Reading a nanobody interface on a prefoldin subunit

The surface this nanobody covers is a stretch of helix, a short strand and nearby loops on a prefoldin subunit from Gryllus longicercus. It mixes charged, aromatic and aliphatic side chains. All structures and binding effects described here are computed predictions, and none has been measured.

Target sequence: MNMDDEKPEASFADVERILNRYNEYQTEHAEMISVLERMESELQRTVNDLDSLRQVGEDSYYYRVSGMPKMKVRDVLPYLQQEKMKKEKQIENLRKKIVQHNEEMTEFKRKHMKRMDTKDMPSTSYAETP

Starting nanobody: QVQLQESGGGLEQPGGSLRLSCATSGVTGDILTIGWYRQAPGKQRELVATFLSTGSIVYADFVEGRFTISRDNAKNTVYLQMNGLRPEDTAVYYCHAVIRPPGSRSSRDYWGQGTQVTVSS

The predicted pose of the binder on its target:
């Protein structure tokens, strides 16, 4: 007891809390990247449809797979352009959130986890106990 | 290496029906559109019906609800159900696809050989 009590110790609960929070950061980051990839794929499909629709006649009829009434192509183009712009904005906002989240995770690691690299820390001192 | 093969054309009476099939093979990458064009003698090739990359559908206005495009992805086949046929529908019908190959920023047009539809009065 005497040799270890002279310095501040991270408790087992404190170390576990820090490790759990870092794992949460990593999980959140992976989820945000997954959402970004899906949104980018959806944007690309919208861009493809806009390009295709510019090549068909304006009086052709457009039928969406879900939710939209039959429309003339000339009326659909401005709607899809708006959808494209909204998706671009959402992607931009998500990218900013990912950058901010990565900065927070990096700062958390720098601030809390350098102390956890010492050999005196939890990997050797803890036993399973209630 | 992409191949589009049409079938199902033939001779029909006004008011009759035909079902065209387009079997696709050798497709890698993204299909941006896949569907049907037609060309009557002395006329320009014109869109009949097509799927877009989102699965949305475009029909030419002359279709007037008489034709239905469908697909069976398990069979790599696109269909055109043609009902209420008219003599004006007489044309060569072509399967057409716009495909972006893997890793390419550009797309390519692919055409089948065509199948003749003749509607005699």
């Amino acid at each position: 007891m005497n040799m270890d009590d002279e310095k501040p110790e991270a408790s087992f609960a404190d170390v576990e809390r820090i490790l759990n929070r870092y794992n949460e950061y990593q999980t959140e980051h992976a989820e945000m990247i997954s959402v970004l990839e899906r949104m980018e794929s959806e944007l690309q499909r919208t861009v493809n449809d806009l390009d295709s629709l510019r090549q068909v006649g304006e009086d052709s009829y457009y039928y969406r797979v879900s939710g939209m009434p039959k429309m003339k192509v000339r009326d659909v183009l401005p709607y899809l352009q708006q959808e494209k712009m909204k998706k671009e904005k959402q992607i931009e906002n998500l990218r900013k959130k990912i950058v901010q989240h990565n900065e927070e995770m990096t700062e958390f690691k720098r601030k809390h986890m350098k102390r956890m690299d010492t050999k005196d820390m939890p990997s050797t001192s803890y036993a399973e106990t209630p | 290496q992409v191949q589009l093969q049409e079938s199902g054309g033939g001779l029909e009476q006004p008011g009759g029906s035909l079902r065209l099939s387009c079997a696709t093979s050798g497709v890698t990458g993204d299909i941006l559109t896949i569907g049907w064009y037609r060309q009557a003698p002395g006329k320009q090739r014109e869109l009949v019906a097509t799927f877009l990359s989102t699965g949305s559908i475009v029909y030419a206005d002359f279709v007037e609800g008489r034709f239905t495009i469908s697909r069976d992805n398990a069979k790599n086949t696109v269909y055109l159900q043609m009902n209420g046929l008219r003599p004006e529908d007489t044309a060569v019908y072509y399967c057409h696809a716009v495909i972006r190959p893997p890793g390419s920023r550009s797309s390519r047009d692919y055409w089948g050989q065509g199948t003749q539809v003749t509607v005699s009065s």

Residues are numbered sequentially along each chain, without an antibody numbering scheme. Each step makes one swap in the nanobody and is compared with the best design so far.

Q: What happens on changing Tyr59 to Arg in CDR2?

A: The design scores about level with the start, which is kept. Tyr59 lay against target Tyr63 and made a backbone hydrogen bond with target Tyr61. Arginine bonds to the backbone of target Tyr62 instead, and binder Asp61 gains a salt bridge with target Lys72, perhaps offsetting the lost packing.

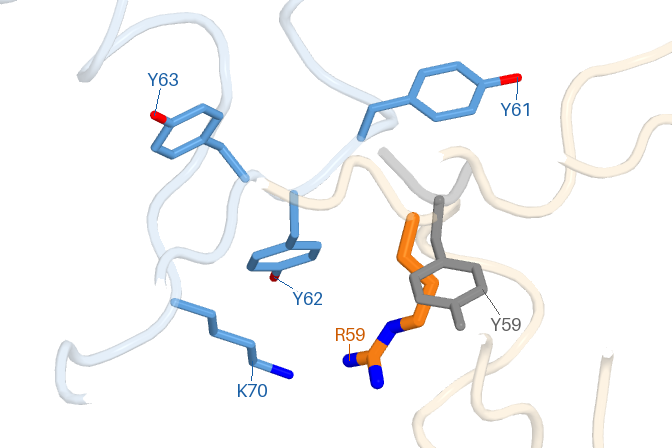
Tyr59 to Arg, with the old side chain gray, the new one orange, and target Tyr61, Tyr62, Tyr63 and Lys70 blue. Here and below, any dashes link polar atoms that lie close in one sampled model; the description keeps to bonds found in a majority of the models.

Q: How does Leu32 to Pro, in CDR1, fare?

A: It scores below the start. Leucine rested on target Asn48, while the shorter, more rigid proline makes no lasting contact, which may explain the drop.

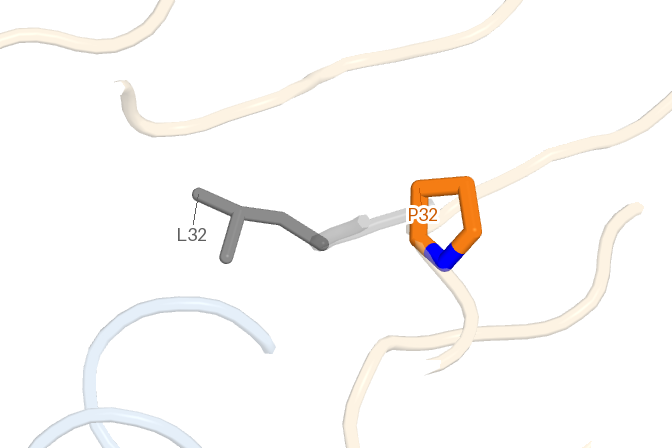
Leu32 to Pro, with the old binder overlaid on the new pose and no target residue near enough to draw.

Q: What about Leu52 to Pro, in CDR2?

A: This scores below the start. Leucine nestled against target Asp49, Leu53 and Tyr62, spanning helix and strand. Proline yields no reliable model of the complex, and plausibly cannot fill that space.

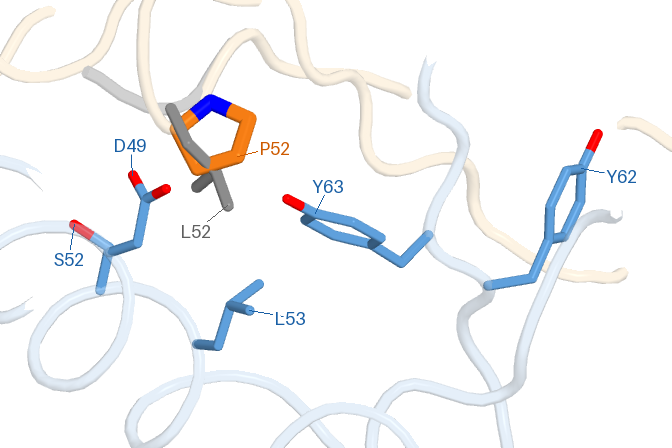
Ser52, Asp49, Leu53, Tyr62 and Tyr63 of the target around the swap Leu52 to Pro.

Q: Next door, what does Ser53 to Pro do?

A: It scores much the same and is not kept. Serine hydrogen-bonded to target Asp49 and the backbone of target Arg45, whereas proline leans on target Asn48 and Asp49. Binder Leu47 gains contact with target Tyr61 while other contacts fade, so the changes may cancel.

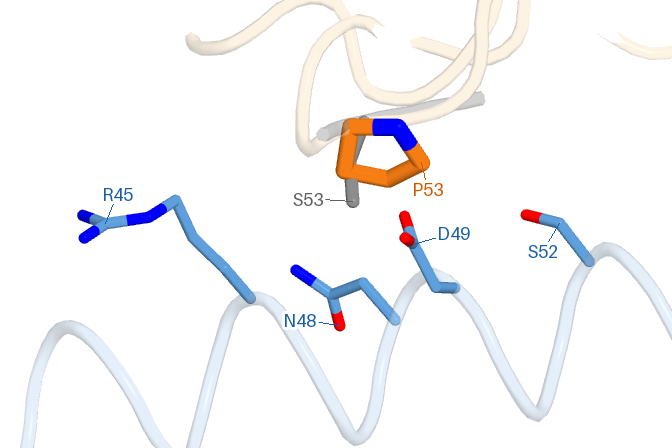
Ser53 to Pro beside target Arg45, Asn48, Asp49 and Ser52.

Q: And Ser53 to Arg?

A: The design scores far below the start. Serine's bonds to the helix give way to an uncertain placement of the binder. Although target Asp49 is acidic, target Arg45 is also close and may repel a positive side chain.

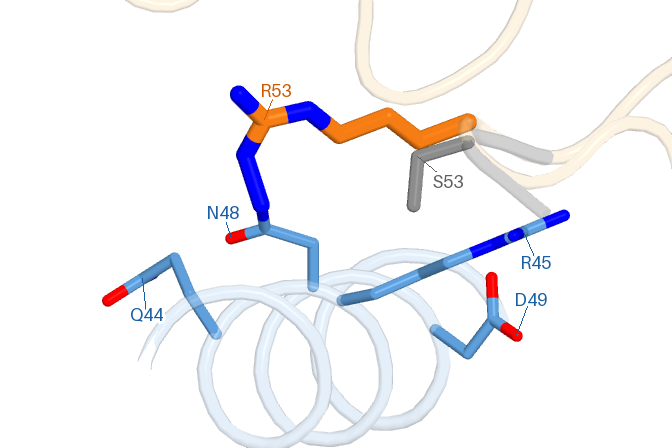
Ser53 to Arg beside target Gln44, Arg45, Asn48 and Asp49.

Q: How does Ser53 to Lys compare?

A: It too scores far below the start, with no dependable binding geometry replacing serine's hydrogen bonds. The shared outcome suggests that a long, positive side chain suits this spot poorly.

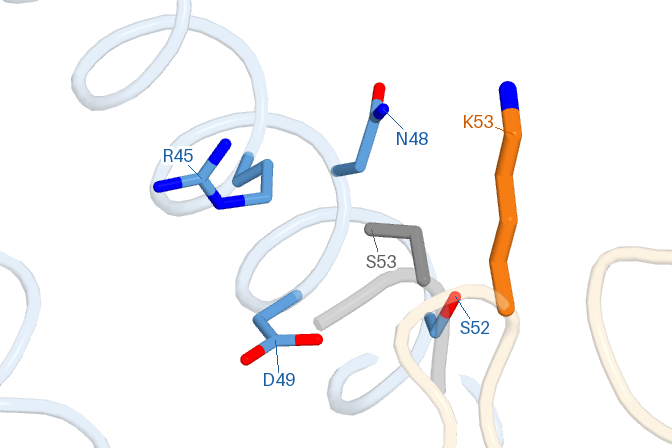
Ser53 to Lys beside target Arg45, Asn48, Asp49 and Ser52.

Q: What follows from Gly55 to Pro, in CDR2?

A: The result scores below the start. Glycine only grazed target Val65, and proline adds packing and a backbone hydrogen bond there. However, binder Ser53 loses its bond to target Arg45, and binder Arg100 its bond to target Asn48. Stiffening the loop may disturb its fit on the helix.

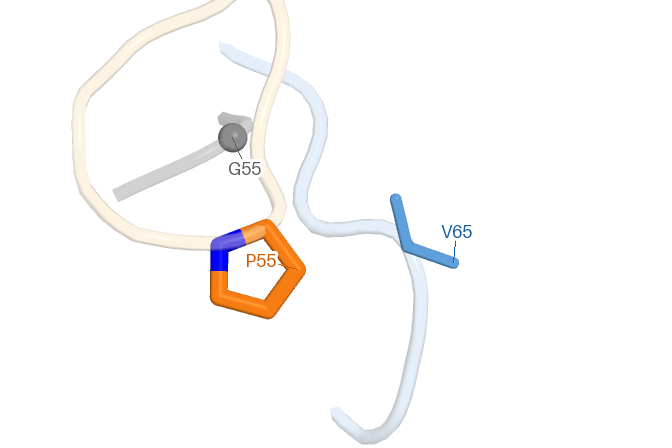
Gly55 to Pro next to target Val65.

Q: Where does Leu52 to Tyr land?

A: It scores below the start. Leucine's fit against target Asp49, Leu53 and Tyr62 gives way to a complex that cannot be modelled with confidence. The ring may be too large for the space.

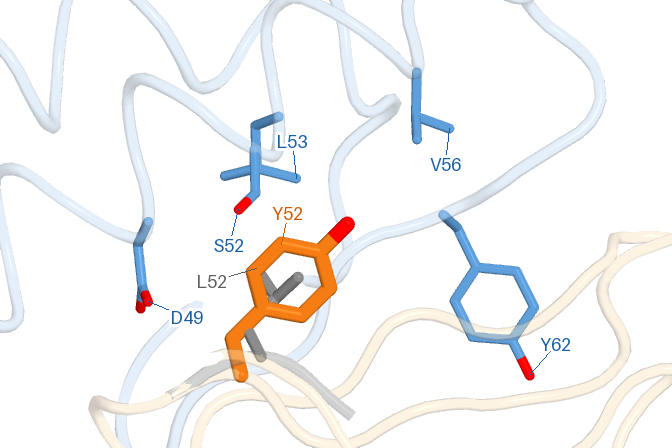
Leu52 to Tyr among target Asp49, Ser52, Leu53, Val56 and Tyr62.

Q: What is the effect of Ser56 to Val, in CDR2?

A: It scores on a par with the start, which stays. Serine touched and hydrogen-bonded to target Tyr62, while valine sits against target Tyr63 and Val65. Binder Ile57 shifts its backbone bond from target Tyr63 to Arg64, and binder Tyr59 loses its bond to target Tyr61. The strand pairing seems to slide without net benefit.

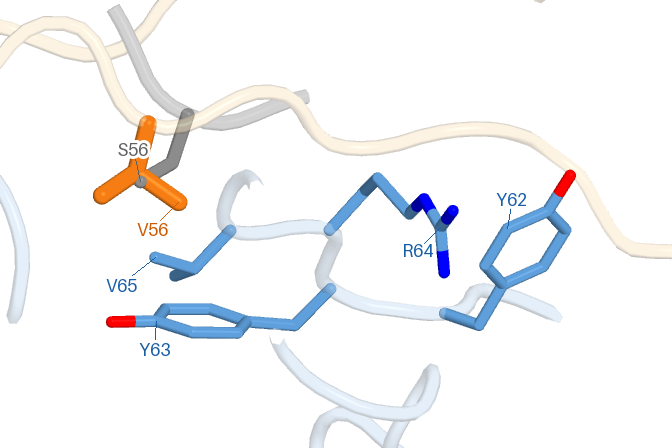
Ser56 to Val along target Tyr62, Tyr63, Arg64 and Val65.

Q: What comes of Tyr59 to Asp?

A: It scores above the start and becomes the best design so far. Aspartate keeps the backbone bond with target Tyr61 and the packing on target Tyr63, adding a hydrogen bond to that same Tyr63 and a salt bridge with target Lys70. Binder Ile57 now also rests on target Tyr63. The negative charge probably helps by pairing with the lysine, which neither tyrosine nor arginine could do.

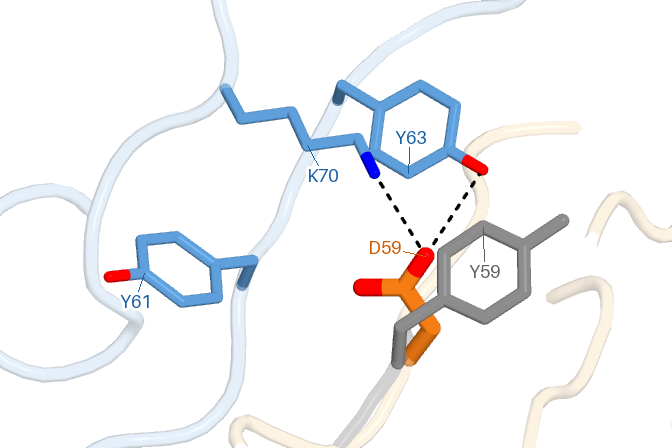
Tyr59 to Asp facing target Tyr61, Tyr63 and Lys70.

Q: With Asp59 in place, what does Leu52 to Gly do?

A: This swap scores far below the best design so far. Glycine has no side chain to replace leucine's contacts with target Asp49, Leu53 and Tyr62. Its neighbours find new hydrogen bonds to the helix, but these apparently cannot make up for the gap.

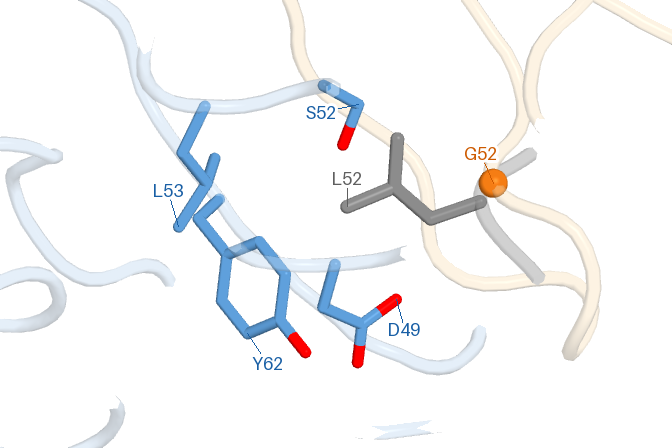
Leu52 to Gly near target Asp49, Ser52, Leu53 and Tyr62.

Q: How does Ser56 to Ala turn out?

A: It scores above the Asp59 design and is carried forward. Serine, here hydrogen-bonded to target Tyr62 and Arg64, gives way to a methyl group that keeps only the packing on that tyrosine. Binder Ser53 also gains contact with target Asn48. The hydroxyl seems dispensable, and alanine may fit without the shift seen with valine.

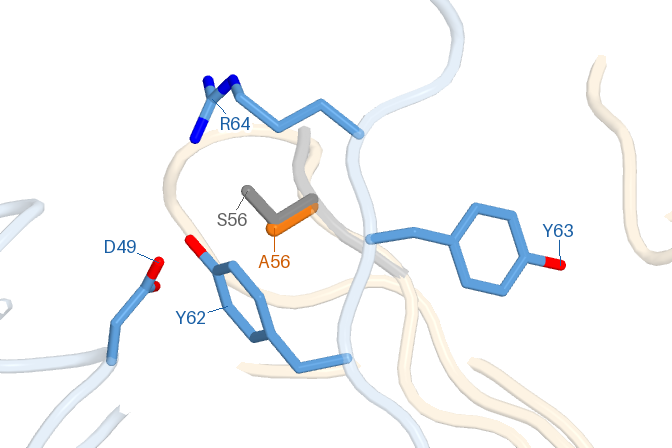
Ser56 to Ala near target Asp49, Tyr62, Tyr63 and Arg64.

Q: What does Ile57 to Met, in CDR2, change?

A: The design scores about the same, so isoleucine stays. Methionine preserves the backbone bond and packing with target Tyr63 and also reaches target Val65, an extra touch that appears to add little.

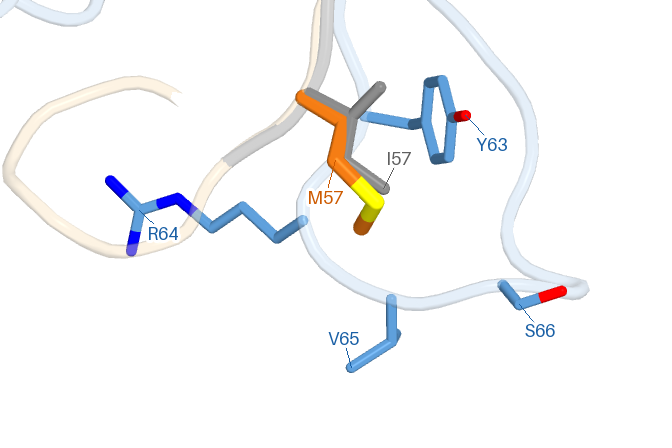
Ile57 to Met beside target Tyr63, Arg64, Val65 and Ser66.

Q: What happens with Leu52 to Val?

A: It scores below the best design so far. Valine still meets target Asp49 but loses target Leu53 and Tyr62. Being one carbon shorter, it probably lacks the reach to join helix and strand.

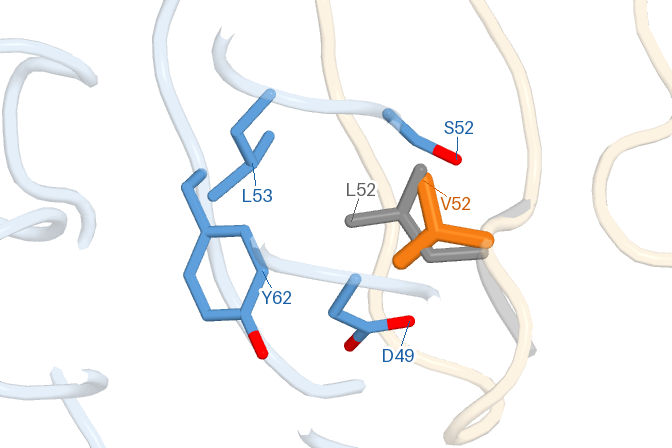
Leu52 to Val near target Asp49, Ser52, Leu53 and Tyr62.

Q: And with Ile57 to Tyr?

A: That scores below the best design so far. Tyrosine keeps isoleucine's backbone bond and packing with target Tyr63, but binder Asp59 loses its salt bridge with target Lys70, and binder Ser53 trades target Asn48 for other helix bonds. A rigid ring may unsettle neighbours that flexible methionine leaves alone.

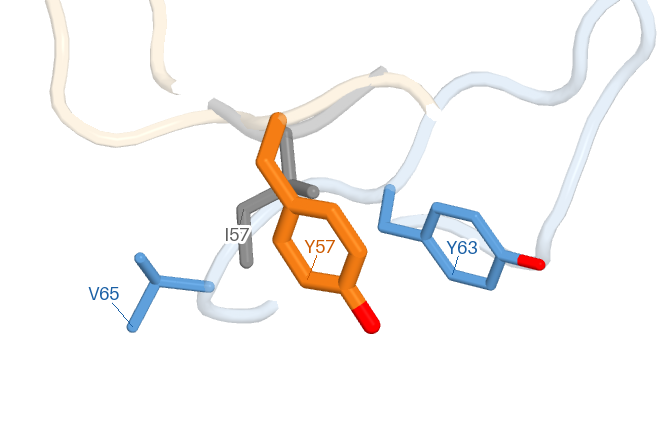
Ile57 to Tyr beside target Tyr63 and Val65.

Q: How does Ser53 to Tyr fare?

A: Scoring above the design with Ala56 and Asp59, it becomes the best design so far. Tyrosine gives up serine's hydrogen bond to target Asn48 but keeps the packing on target Arg45 and Asn48 and the backbone bond to target Asp49. Binder Ala56 gains contact with target Arg64. A broad, neutral ring may cover the helix better, suggesting that bulk alone was not the trouble with arginine and lysine.

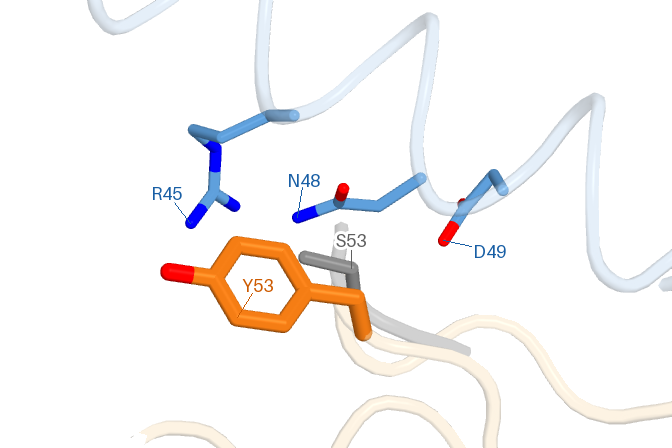
Ser53 to Tyr against target Arg45, Asn48 and Asp49.

Q: What results from Thr54 to Asp, in CDR2?

A: The swap scores below the best design so far. Threonine lay against target Arg45 and Asp49 and hydrogen-bonded to target Asp49 and Arg64. Aspartate forms a salt bridge with that Arg64 but sits close to the like-charged Asp49. CDR1 gains helix contacts, while binder Leu52 loses target Asp49 and Leu53. Repulsion probably outweighs the new attraction.

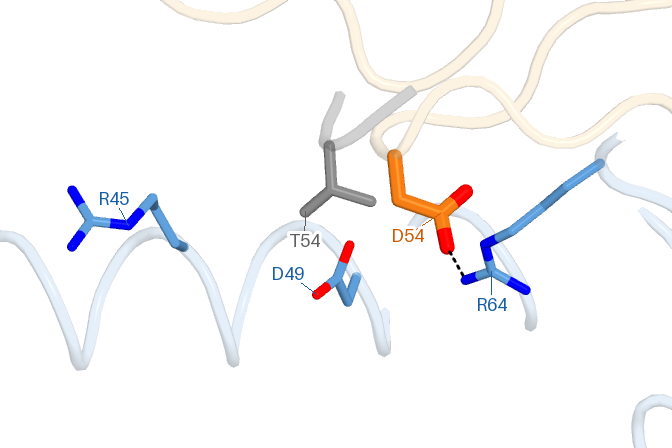
Thr54 to Asp among target Arg45, Asp49 and Arg64.

The best design overall combines Tyr59 to Asp, Ser56 to Ala and Ser53 to Tyr. It scores far above the start, and its interface is predicted with confidence.

Final nanobody: QVQLQESGGGLEQPGGSLRLSCATSGVTGDILTIGWYRQAPGKQRELVATFLYTGAIVDADFVEGRFTISRDNAKNTVYLQMNGLRPEDTAVYYCHAVIRPPGSRSSRDYWGQGTQVTVSS

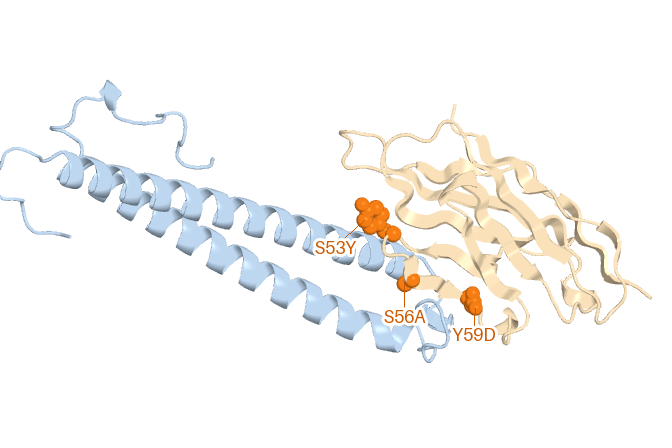
The whole final complex, with the target pale blue, the binder pale orange and the changed side chains as orange spheres.

The predictions favor a binder whose CDR2 holds helix and strand together. On the helix side, they favor leucine at binder position 52, reaching target Asp49, Leu53 and Tyr62, a neutral aromatic ring at 53, and threonine at 54 to bond with target Asp49 and Arg64. Binder Leu32 and Arg100 add support at target Asn48.

Along the strand, they favor a small nonpolar side chain at binder position 56, an aliphatic one at 57, and aspartate at 59 facing target Lys70, with backbone bonds to target Tyr61 and Tyr63 intact. They argue against shrinking or enlarging binder Leu52, positive charge at 53, negative charge at 54, tyrosine at 57, and proline at 32, 52 or 55.